User: The target is a heavy-metal-associated domain-containing protein from Acidocella sp.

Target sequence: MTGIQKAEGQWHEFAVPEMHCGGCVRAIEAAVKAVEPDALVVAELEARRVKVKGTLAAGVYQEAIEGAGFDARLV

Starting nanobody, numbered sequentially along the chain: QVQLVESGGGLVQPRGSLRLSCAASGFTVSSYIMSWYRQAPGKEREMVSTILEKYNVINYSDSVKGRFTISRDNAKNTVYLHMNSLKPEDTAVYYCNAQSRGVSPWGQGTQVTVSS

This is the structural model for those sequences.
């Protein structure tokens, strides 16, 4: 019998140098959750880092962050 | 000039169907994250469905899974939302959105009303 569980996510980390405020964080989180509602998003504002745990390719999250208006570089 | 125009809304009976259209100009829908959102009176705007063709990503909110289908027609530069098995709870203004670097246009919205 095979156990059924939600797809395992992987953490991906992005440098987001233009992320300066809570409003920026909310916009990035909304953009990532539009592509994957169950993704976890952790923003470290002082470090200018966004971490995403999800089941999609890292490029998807990079495009979502950039779609919100912020350059993003996979770390 | 970047623009999105939603259409296809209207009044429909429960269990009915509608197809919404989001016609884009100034950019190519297949190159961007395209989403449908909706906002019911007194509620916050919520994501309904998202498509990112480049990575073959399609997602739906739990409230619409199995009933709604997002698609696109690249020749017409248009994204569709096919809505089936409509419920009164689906009554809302539906918005199309494109996520693009530095530009994230929204359309004007199209009203969908499902009679109770």
């Amino acid at each position: 019998m095979t156990g059924i569980q939600k797809a395992e996510g992987q953490w991906h980390e992005f440098a987001v140098p233009e992320m300066h405020c809570g409003g920026c964080v909310r916009a990035i989180e909304a953009a990532v959750k539009a592509v994957e509602p169950d993704a976890l998003v952790v923003a470290e504002l002082e470090a200018r880092r966004v971490k995403v745990k999800g089941t999609l390719a890292a490029g998807v999250y990079q495009e979502a962050i950039e779609g919100a208006g912020f350059d993003a570089r996979l770390v | 000039q970047v623009q999105l125009v939603e259409s296809g809304g209207g009044l429909v009976q429960p269990r009915g169907s509608l197809r919404l259209s989001c016609a884009a100009s100034g950019f190519t829908v297949s190159s961007y994250i395209m989403s449908w959102y909706r906002q019911a009176p007194g509620k916050e705007r919520e994501m309904v469905s998202t498509i990112l063709e480049k990575y073959n990503v399609i997602n739906y909110s739990d409230s619409v899974k199995g009933r709604f289908t997002i698609s696109r027609d690249n020749a017409k530069n248009t994204v569709y939302l096919h809505m089936n098995s409509l419920k009164p709870e689906d009554t809302a203004v539906y918005y199309c959105n494109a996520q693009s670097r530095g530009v994230s246009p929204w359309g004007q919205g199209t009203q969908v009303t499902v009679s109770s």

Expert: All structures and outcomes here are predictions, and none comes from a measurement.

User: True or false: compared with the starting design, T50A/R101E changes predicted binding very little.

Expert: False; predicted binding deteriorates sharply, and the mutant has no reliable pose. In the starting binder, CDR2 Thr50 hydrogen-bonds to the backbone of target Ala34, while CDR3 Arg101 forms salt bridges with target Glu66 and Asp71. Alanine lacks the hydroxyl, and glutamate probably repels those acids. The starting design stays.

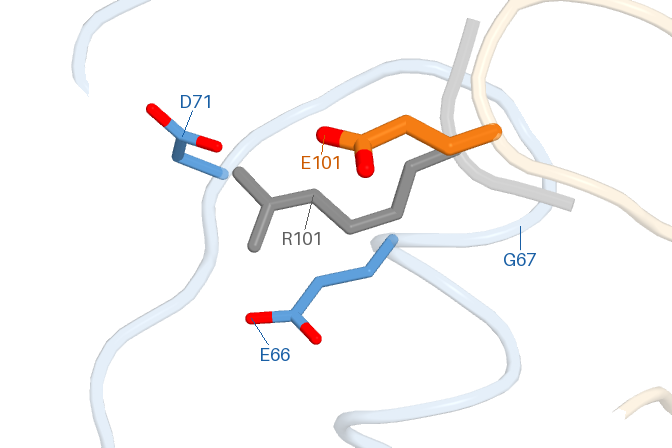
R101E is shown near target Glu66 and Asp71, with the old side chain gray, the new one orange and target residues blue. Each close-up shows one of several predicted models, with close polar atoms joined by dashes; the discussion ignores those that don't recur across predictions.

User: Does Y55N/N59L/S100Q make this a weaker binder?

Expert: Yes, much weaker in the predictions, so it is dropped. Binder Tyr55 in CDR2 lies against target Ala57, Gly59, Val60 and Glu63, and binder Asn59 hydrogen-bonds to the backbone of target Val35. Losing the broad aromatic surface may hurt, but the mutant cannot be placed confidently enough to tell.

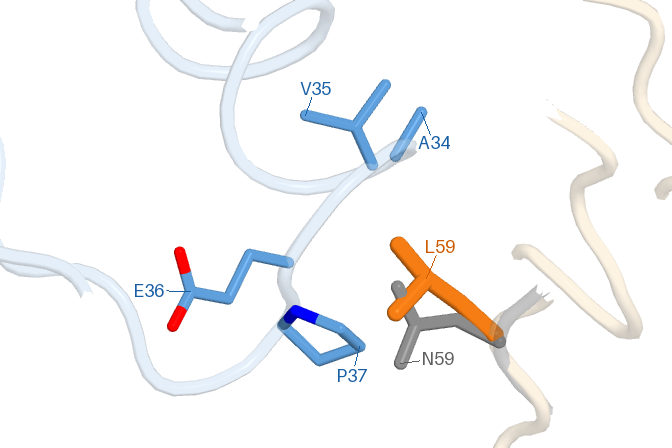
N59L is laid onto the earlier pose beside target Val35 and Pro37.

User: Claim: T50I/V57E/R101G and the best design so far bind about equally. True or false?

Expert: False; the mutant is predicted to bind far worse and is discarded. Its placement is uncertain, but it removes the binder's Thr50 hydroxyl and Arg101 charge. It also puts an acid where binder Val57 meets target Leu56 and Val60, probably a poor match for that hydrophobic patch.

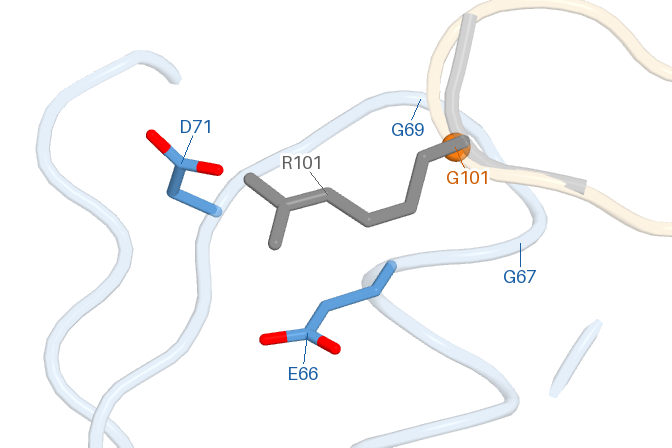
R101G is laid onto the earlier pose near target Glu66 and Asp71.

User: Comment on whether L52R/K54D favours or disfavours binding.

Expert: It strongly disfavours predicted binding, leaves no dependable pose and is not kept. In the binder's CDR2, Lys54 pairs with target Glu63, so aspartate plausibly turns attraction into repulsion. Binder Leu52 only grazes target Val60 and Glu63, and arginine may be hard to accommodate there.

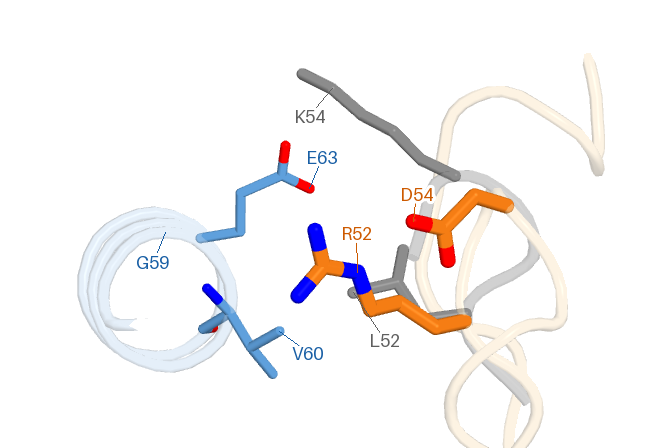
L52R/K54D is laid onto the earlier pose near target Val60 and Glu63.

User: Is N56D/Q99R better, worse or the same as the best design so far?

Expert: About the same in predicted binding, so the starting design stays. Binder position 56 makes no lasting contact either way. In CDR3, Gln99 touches target Ala31 and Gly67, whereas Arg99 touches only Gly67. Binder Gly102 gains a backbone hydrogen bond with target Glu66 as binder Arg101 loses its packing against that residue, so the changes may cancel.

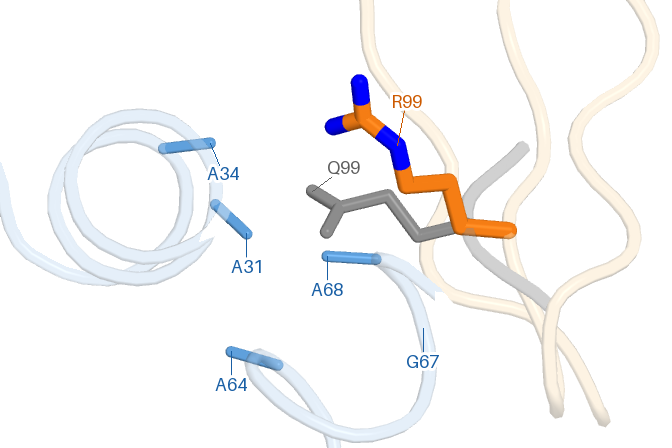
Q99R is shown with target Ala31 and Gly67.

User: State whether N59G/S100G/G102D is favourable or unfavourable for binding.

Expert: Very unfavourable, as modelled, and it is set aside without a clear pose. Glycine cannot make the side-chain hydrogen bond from binder Asn59 to target Val35. Binder Ser100 and Gly102 only brush the target around Glu66, but added flexibility and a new acid near that glutamate could both be costly.

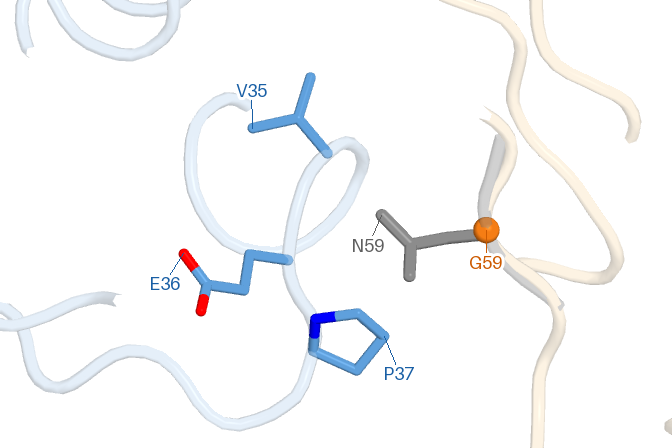
N59G is laid onto the earlier pose beside target Val35, Glu36 and Pro37.

User: True or false: compared with the best design so far, R101V/G102M changes binding very little.

Expert: False; computed binding deteriorates, and neither edit is kept. Valine cannot reproduce the salt bridges from binder Arg101 to target Glu66 and Asp71. Two hydrophobic side chains probably suit this acidic patch poorly, though where they would sit is unresolved.

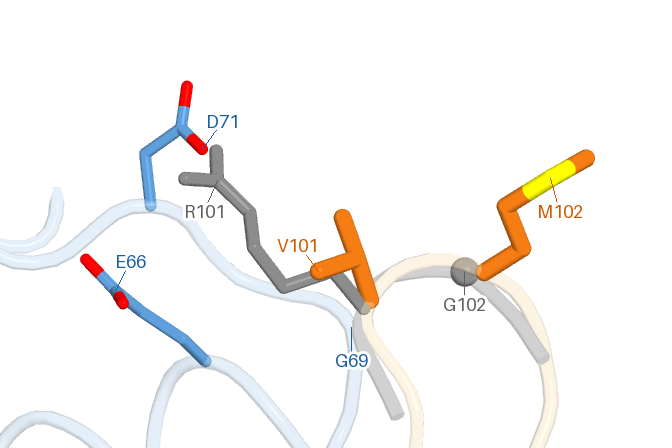
R101V/G102M is shown with target Glu66, Gly69 and Asp71.

User: Does N59V/Q99K/G102K weaken binding?

Expert: No, predicted binding is stronger, and this becomes the best design so far. Binder Val59 trades the asparagine's hydrogen bond for packing against target Val35 and still touches Pro37, which suits a small hydrophobic residue. Binder Lys99 keeps the contacts with target Ala31 and Gly67, binder Lys102 finds no steady partner, and binder Thr50 stops packing against target Val35. No single edit can be credited.

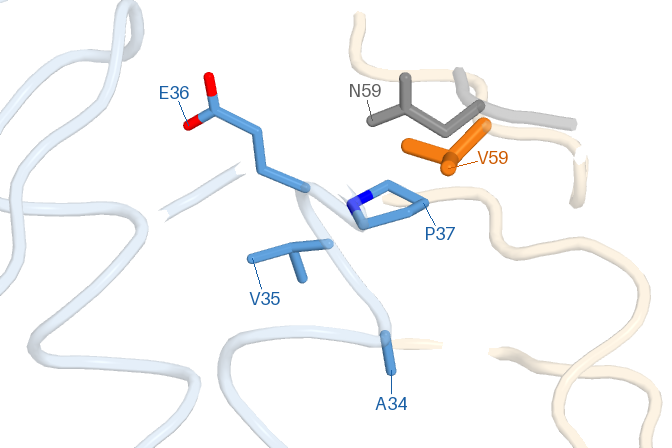
N59V is shown with target Val35 and Pro37.

User: Claim: I33R/T50Y and the best design so far bind about equally. True or false?

Expert: False; the mutant is expected to bind far worse and is rejected, with no trustworthy pose. Binder Ile33 in CDR1 nestles against target Val35, Glu63 and Ala64, and binder Thr50 bonds to target Ala34. Both replacements are much larger and may crowd these helical surfaces.

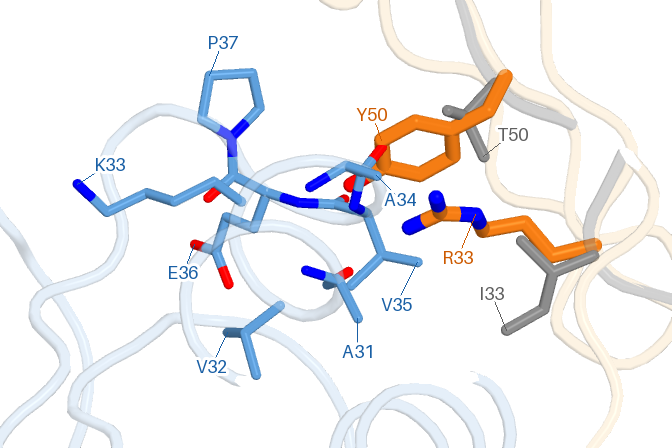
I33R/T50Y is laid onto the earlier pose near target Ala34 and Val35.

User: Comment on whether K99E/S100R favours or disfavours binding.

Expert: It heavily disfavours modelled binding and is dropped. Binder Lys99 rests on target Ala31 and Gly67, while binder Ser100 hardly reaches the target. The new contacts are uncertain, but glutamate may be unwelcome near the end of a helix, where backbone carbonyls carry partial negative charge.

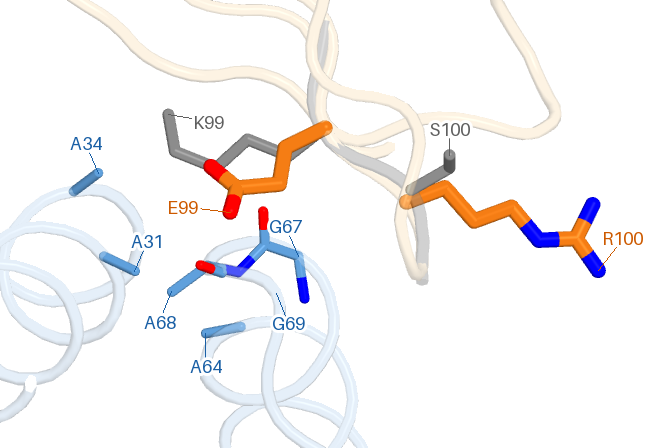
K99E/S100R is laid onto the earlier pose near target Ala31 and Gly67.

User: Is I33L/V57I better, worse or the same as the best design so far?

Expert: Far worse in predicted binding, so it is not kept. Binder Ile33 contacts target Val35, Glu63 and Ala64, and binder Val57 contacts target Leu56. Both edits preserve hydrophobicity, yet no convincing pose emerges, which suggests that exact shape matters at one or both sites.

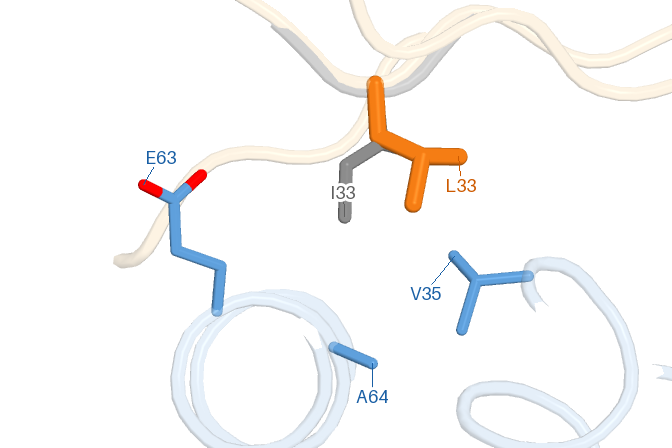
I33L is laid onto the earlier pose against target Val35, Glu63 and Ala64.

User: State whether S31T/R101K is favourable or unfavourable for binding.

Expert: Favourable in the predictions, and both edits are carried forward. Binder position 31 in CDR1 has no stable contact before or after. Binder Lys101 only skims target Glu66 and Gly67, where Arg101 packs against Glu66. However, binder Lys102 gains a backbone-to-backbone hydrogen bond with target Glu66 and settles against Gly69 and Phe70, so the benefit may come from reseating CDR3.

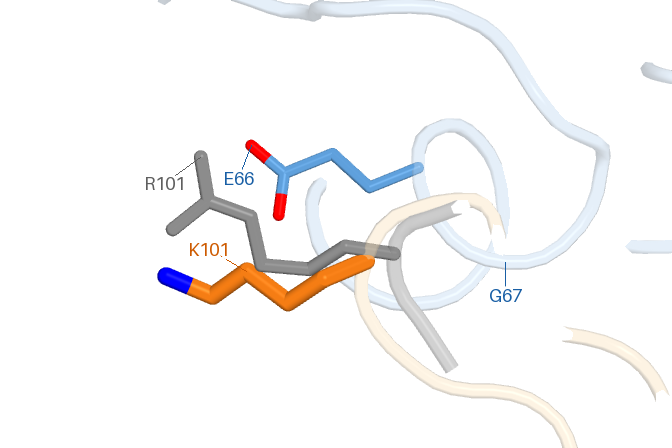
R101K is shown with target Glu66 and Gly67.

User: True or false: compared with the best design so far, I33L/V59N/K101R changes binding very little.

Expert: False; predicted binding falls steeply, and the mutant, which has no settled pose, is discarded. It undoes two retained edits, including the binder valine against target Val35 and Pro37. It also reshapes binder Ile33 again, adding suspicion to leucine there without isolating it.

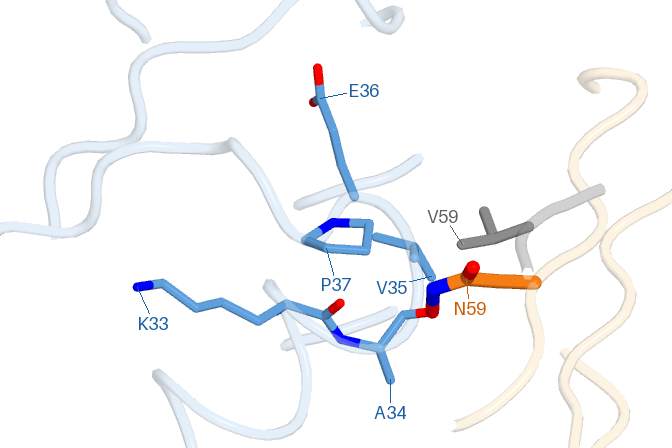
V59N is shown with target Val35 and Pro37.

User: Does T50P/V59R make this a weaker binder?

Expert: Yes, a far weaker one as computed, and it is dropped. Proline removes the binder hydroxyl that bonds to target Ala34 and may distort the strand. Arginine brings bulk and charge where binder Val59 meets target Val35 and Pro37. Without a reliable pose, either explanation remains possible.

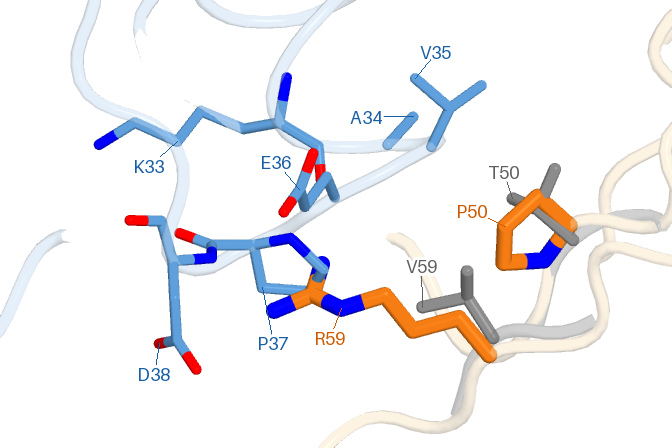
T50P/V59R is laid onto the earlier pose near target Ala34, Val35 and Pro37.

User: Claim: K54R/S100R and the best design so far bind about equally. True or false?

Expert: False; the mutant is predicted to bind better and becomes the best design so far. Binder Arg54 keeps the salt bridge with target Glu63, and binder Tyr55 gains a hydrogen bond to the same acid. Binder Arg100, like serine, only grazes target Gly67. A stronger polar network around Glu63 may explain the gain, though added positive charge could also help.

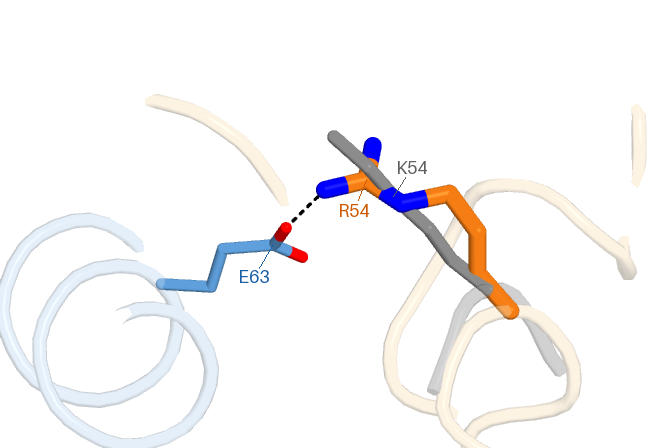
K54R is shown with target Glu63.

User: Comment on whether T50V/K102R favours or disfavours binding.

Expert: It strongly disfavours predicted binding and is not kept. Binder Val50 still touches target Ala34 but loses the hydrogen bond. Binder Lys102 forms salt bridges with target Glu18 and Asp71. Arginine keeps these and bonds to the backbone of target Gly69, but loses the Glu66 backbone bond and the packing against Phe70 and Asp71. Binder Ile33 also loses target Val35 and Ala64, and framework Met47 loses target Ala34, suggesting a wider loosening.

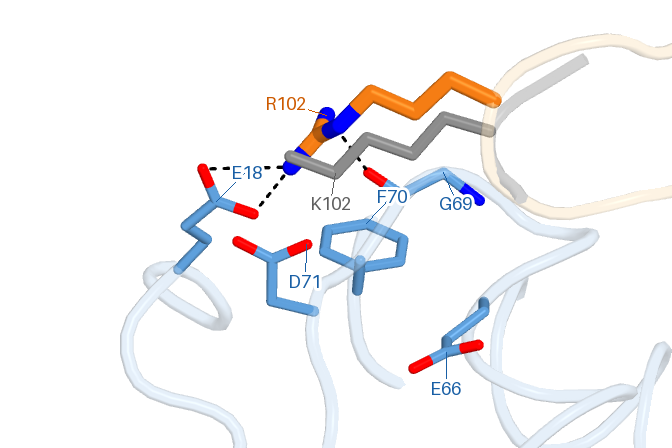
K102R is shown with target Glu18, Glu66, Gly69, Phe70 and Asp71.

User: Is T50F/K99Q/K102M better, worse or the same as the best design so far?

Expert: Much worse in modelled binding, so it is rejected. Phenylalanine replaces the binder's hydroxyl beside target Ala34 with a bulky ring, glutamine removes a charge near target Gly67, and methionine cannot form salt bridges with target Glu18 and Asp71. Any of these might contribute, and the new pose is unclear.

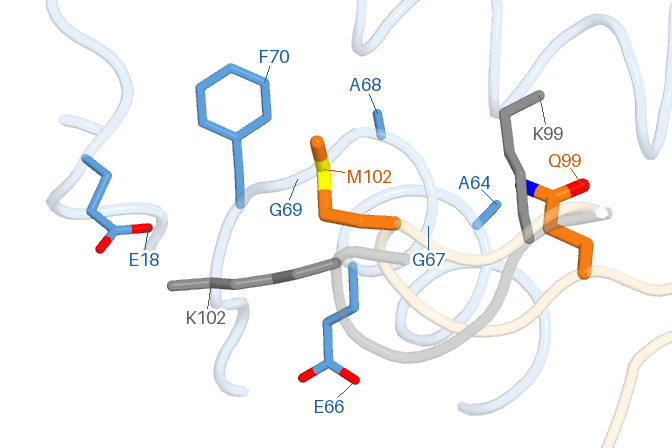
K99Q/K102M is shown with target Glu18, Glu66, Gly67 and Phe70.

User: State whether I33L/R54L/K101G is favourable or unfavourable for binding.

Expert: Highly unfavourable in the predictions, and it is dropped with no dependable placement. It alters binder Ile33 against target Val35, Glu63 and Ala64, and removes the binder Arg54 charge that pairs with Glu63. Binder Lys101 makes little contact, though glycine might loosen its loop.

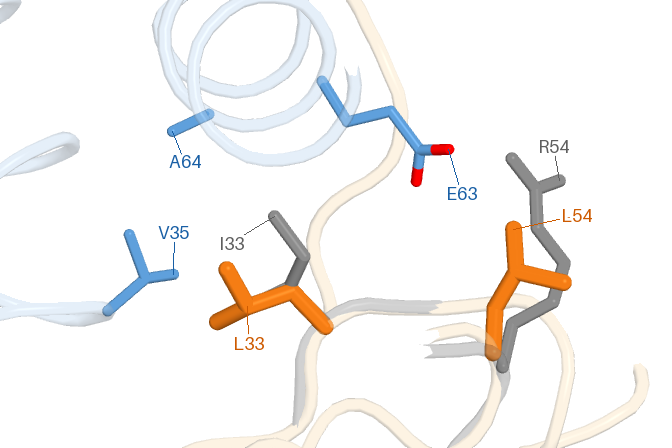
I33L/R54L is laid onto the earlier pose near target Val35, Glu63 and Ala64.

User: Which design is best overall, and what does this target want from a binder?

Expert: The best carries S31T/K54R/N59V/Q99K/S100R/R101K/G102K. It is predicted to bind far better than the start, with a confidently modelled interface.

Its sequence: QVQLVESGGGLVQPRGSLRLSCAASGFTVSTYIMSWYRQAPGKEREMVSTILERYNVIVYSDSVKGRFTISRDNAKNTVYLHMNSLKPEDTAVYYCNAKRKKVSPWGQGTQVTVSS

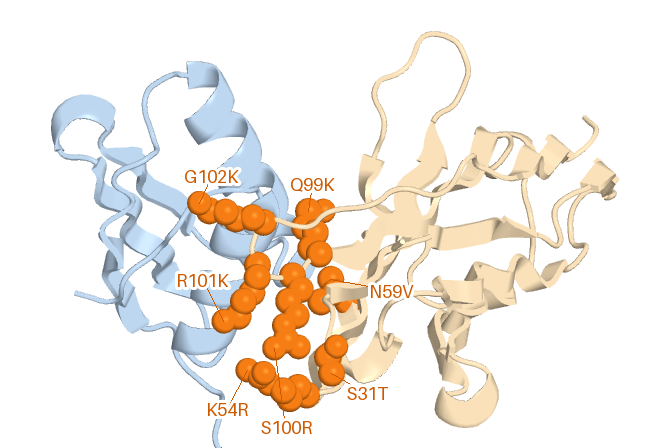
The final complex is shown with the target pale blue, the binder pale orange and side chains that differ from the start as orange spheres.

The predictions favour a closely fitted hydrophobic centre: binder Ile33 against target Val35 and Ala64, Met47 against target Ala34, Leu52 against target Val60, Val57 against target Leu56, and Val59 against target Val35 and Pro37. Within it, binder position 50 appears to need threonine's small size and its hydrogen bond to the target Ala34 backbone.

Around that centre they favour positive and hydrogen-bonding side chains facing the target's acids. Binder Arg54 and aromatic Tyr55 share target Glu63, while binder Lys102 pairs with target Glu18 and Asp71 and lies along Gly69 and Phe70.

They argue against replacing binder Thr50 or Ile33, even conservatively, and against acidic or uncharged replacements for the binder's basic residues at 54, 101 and 102. Every mutant combines edits, so these preferences for individual positions remain inferences.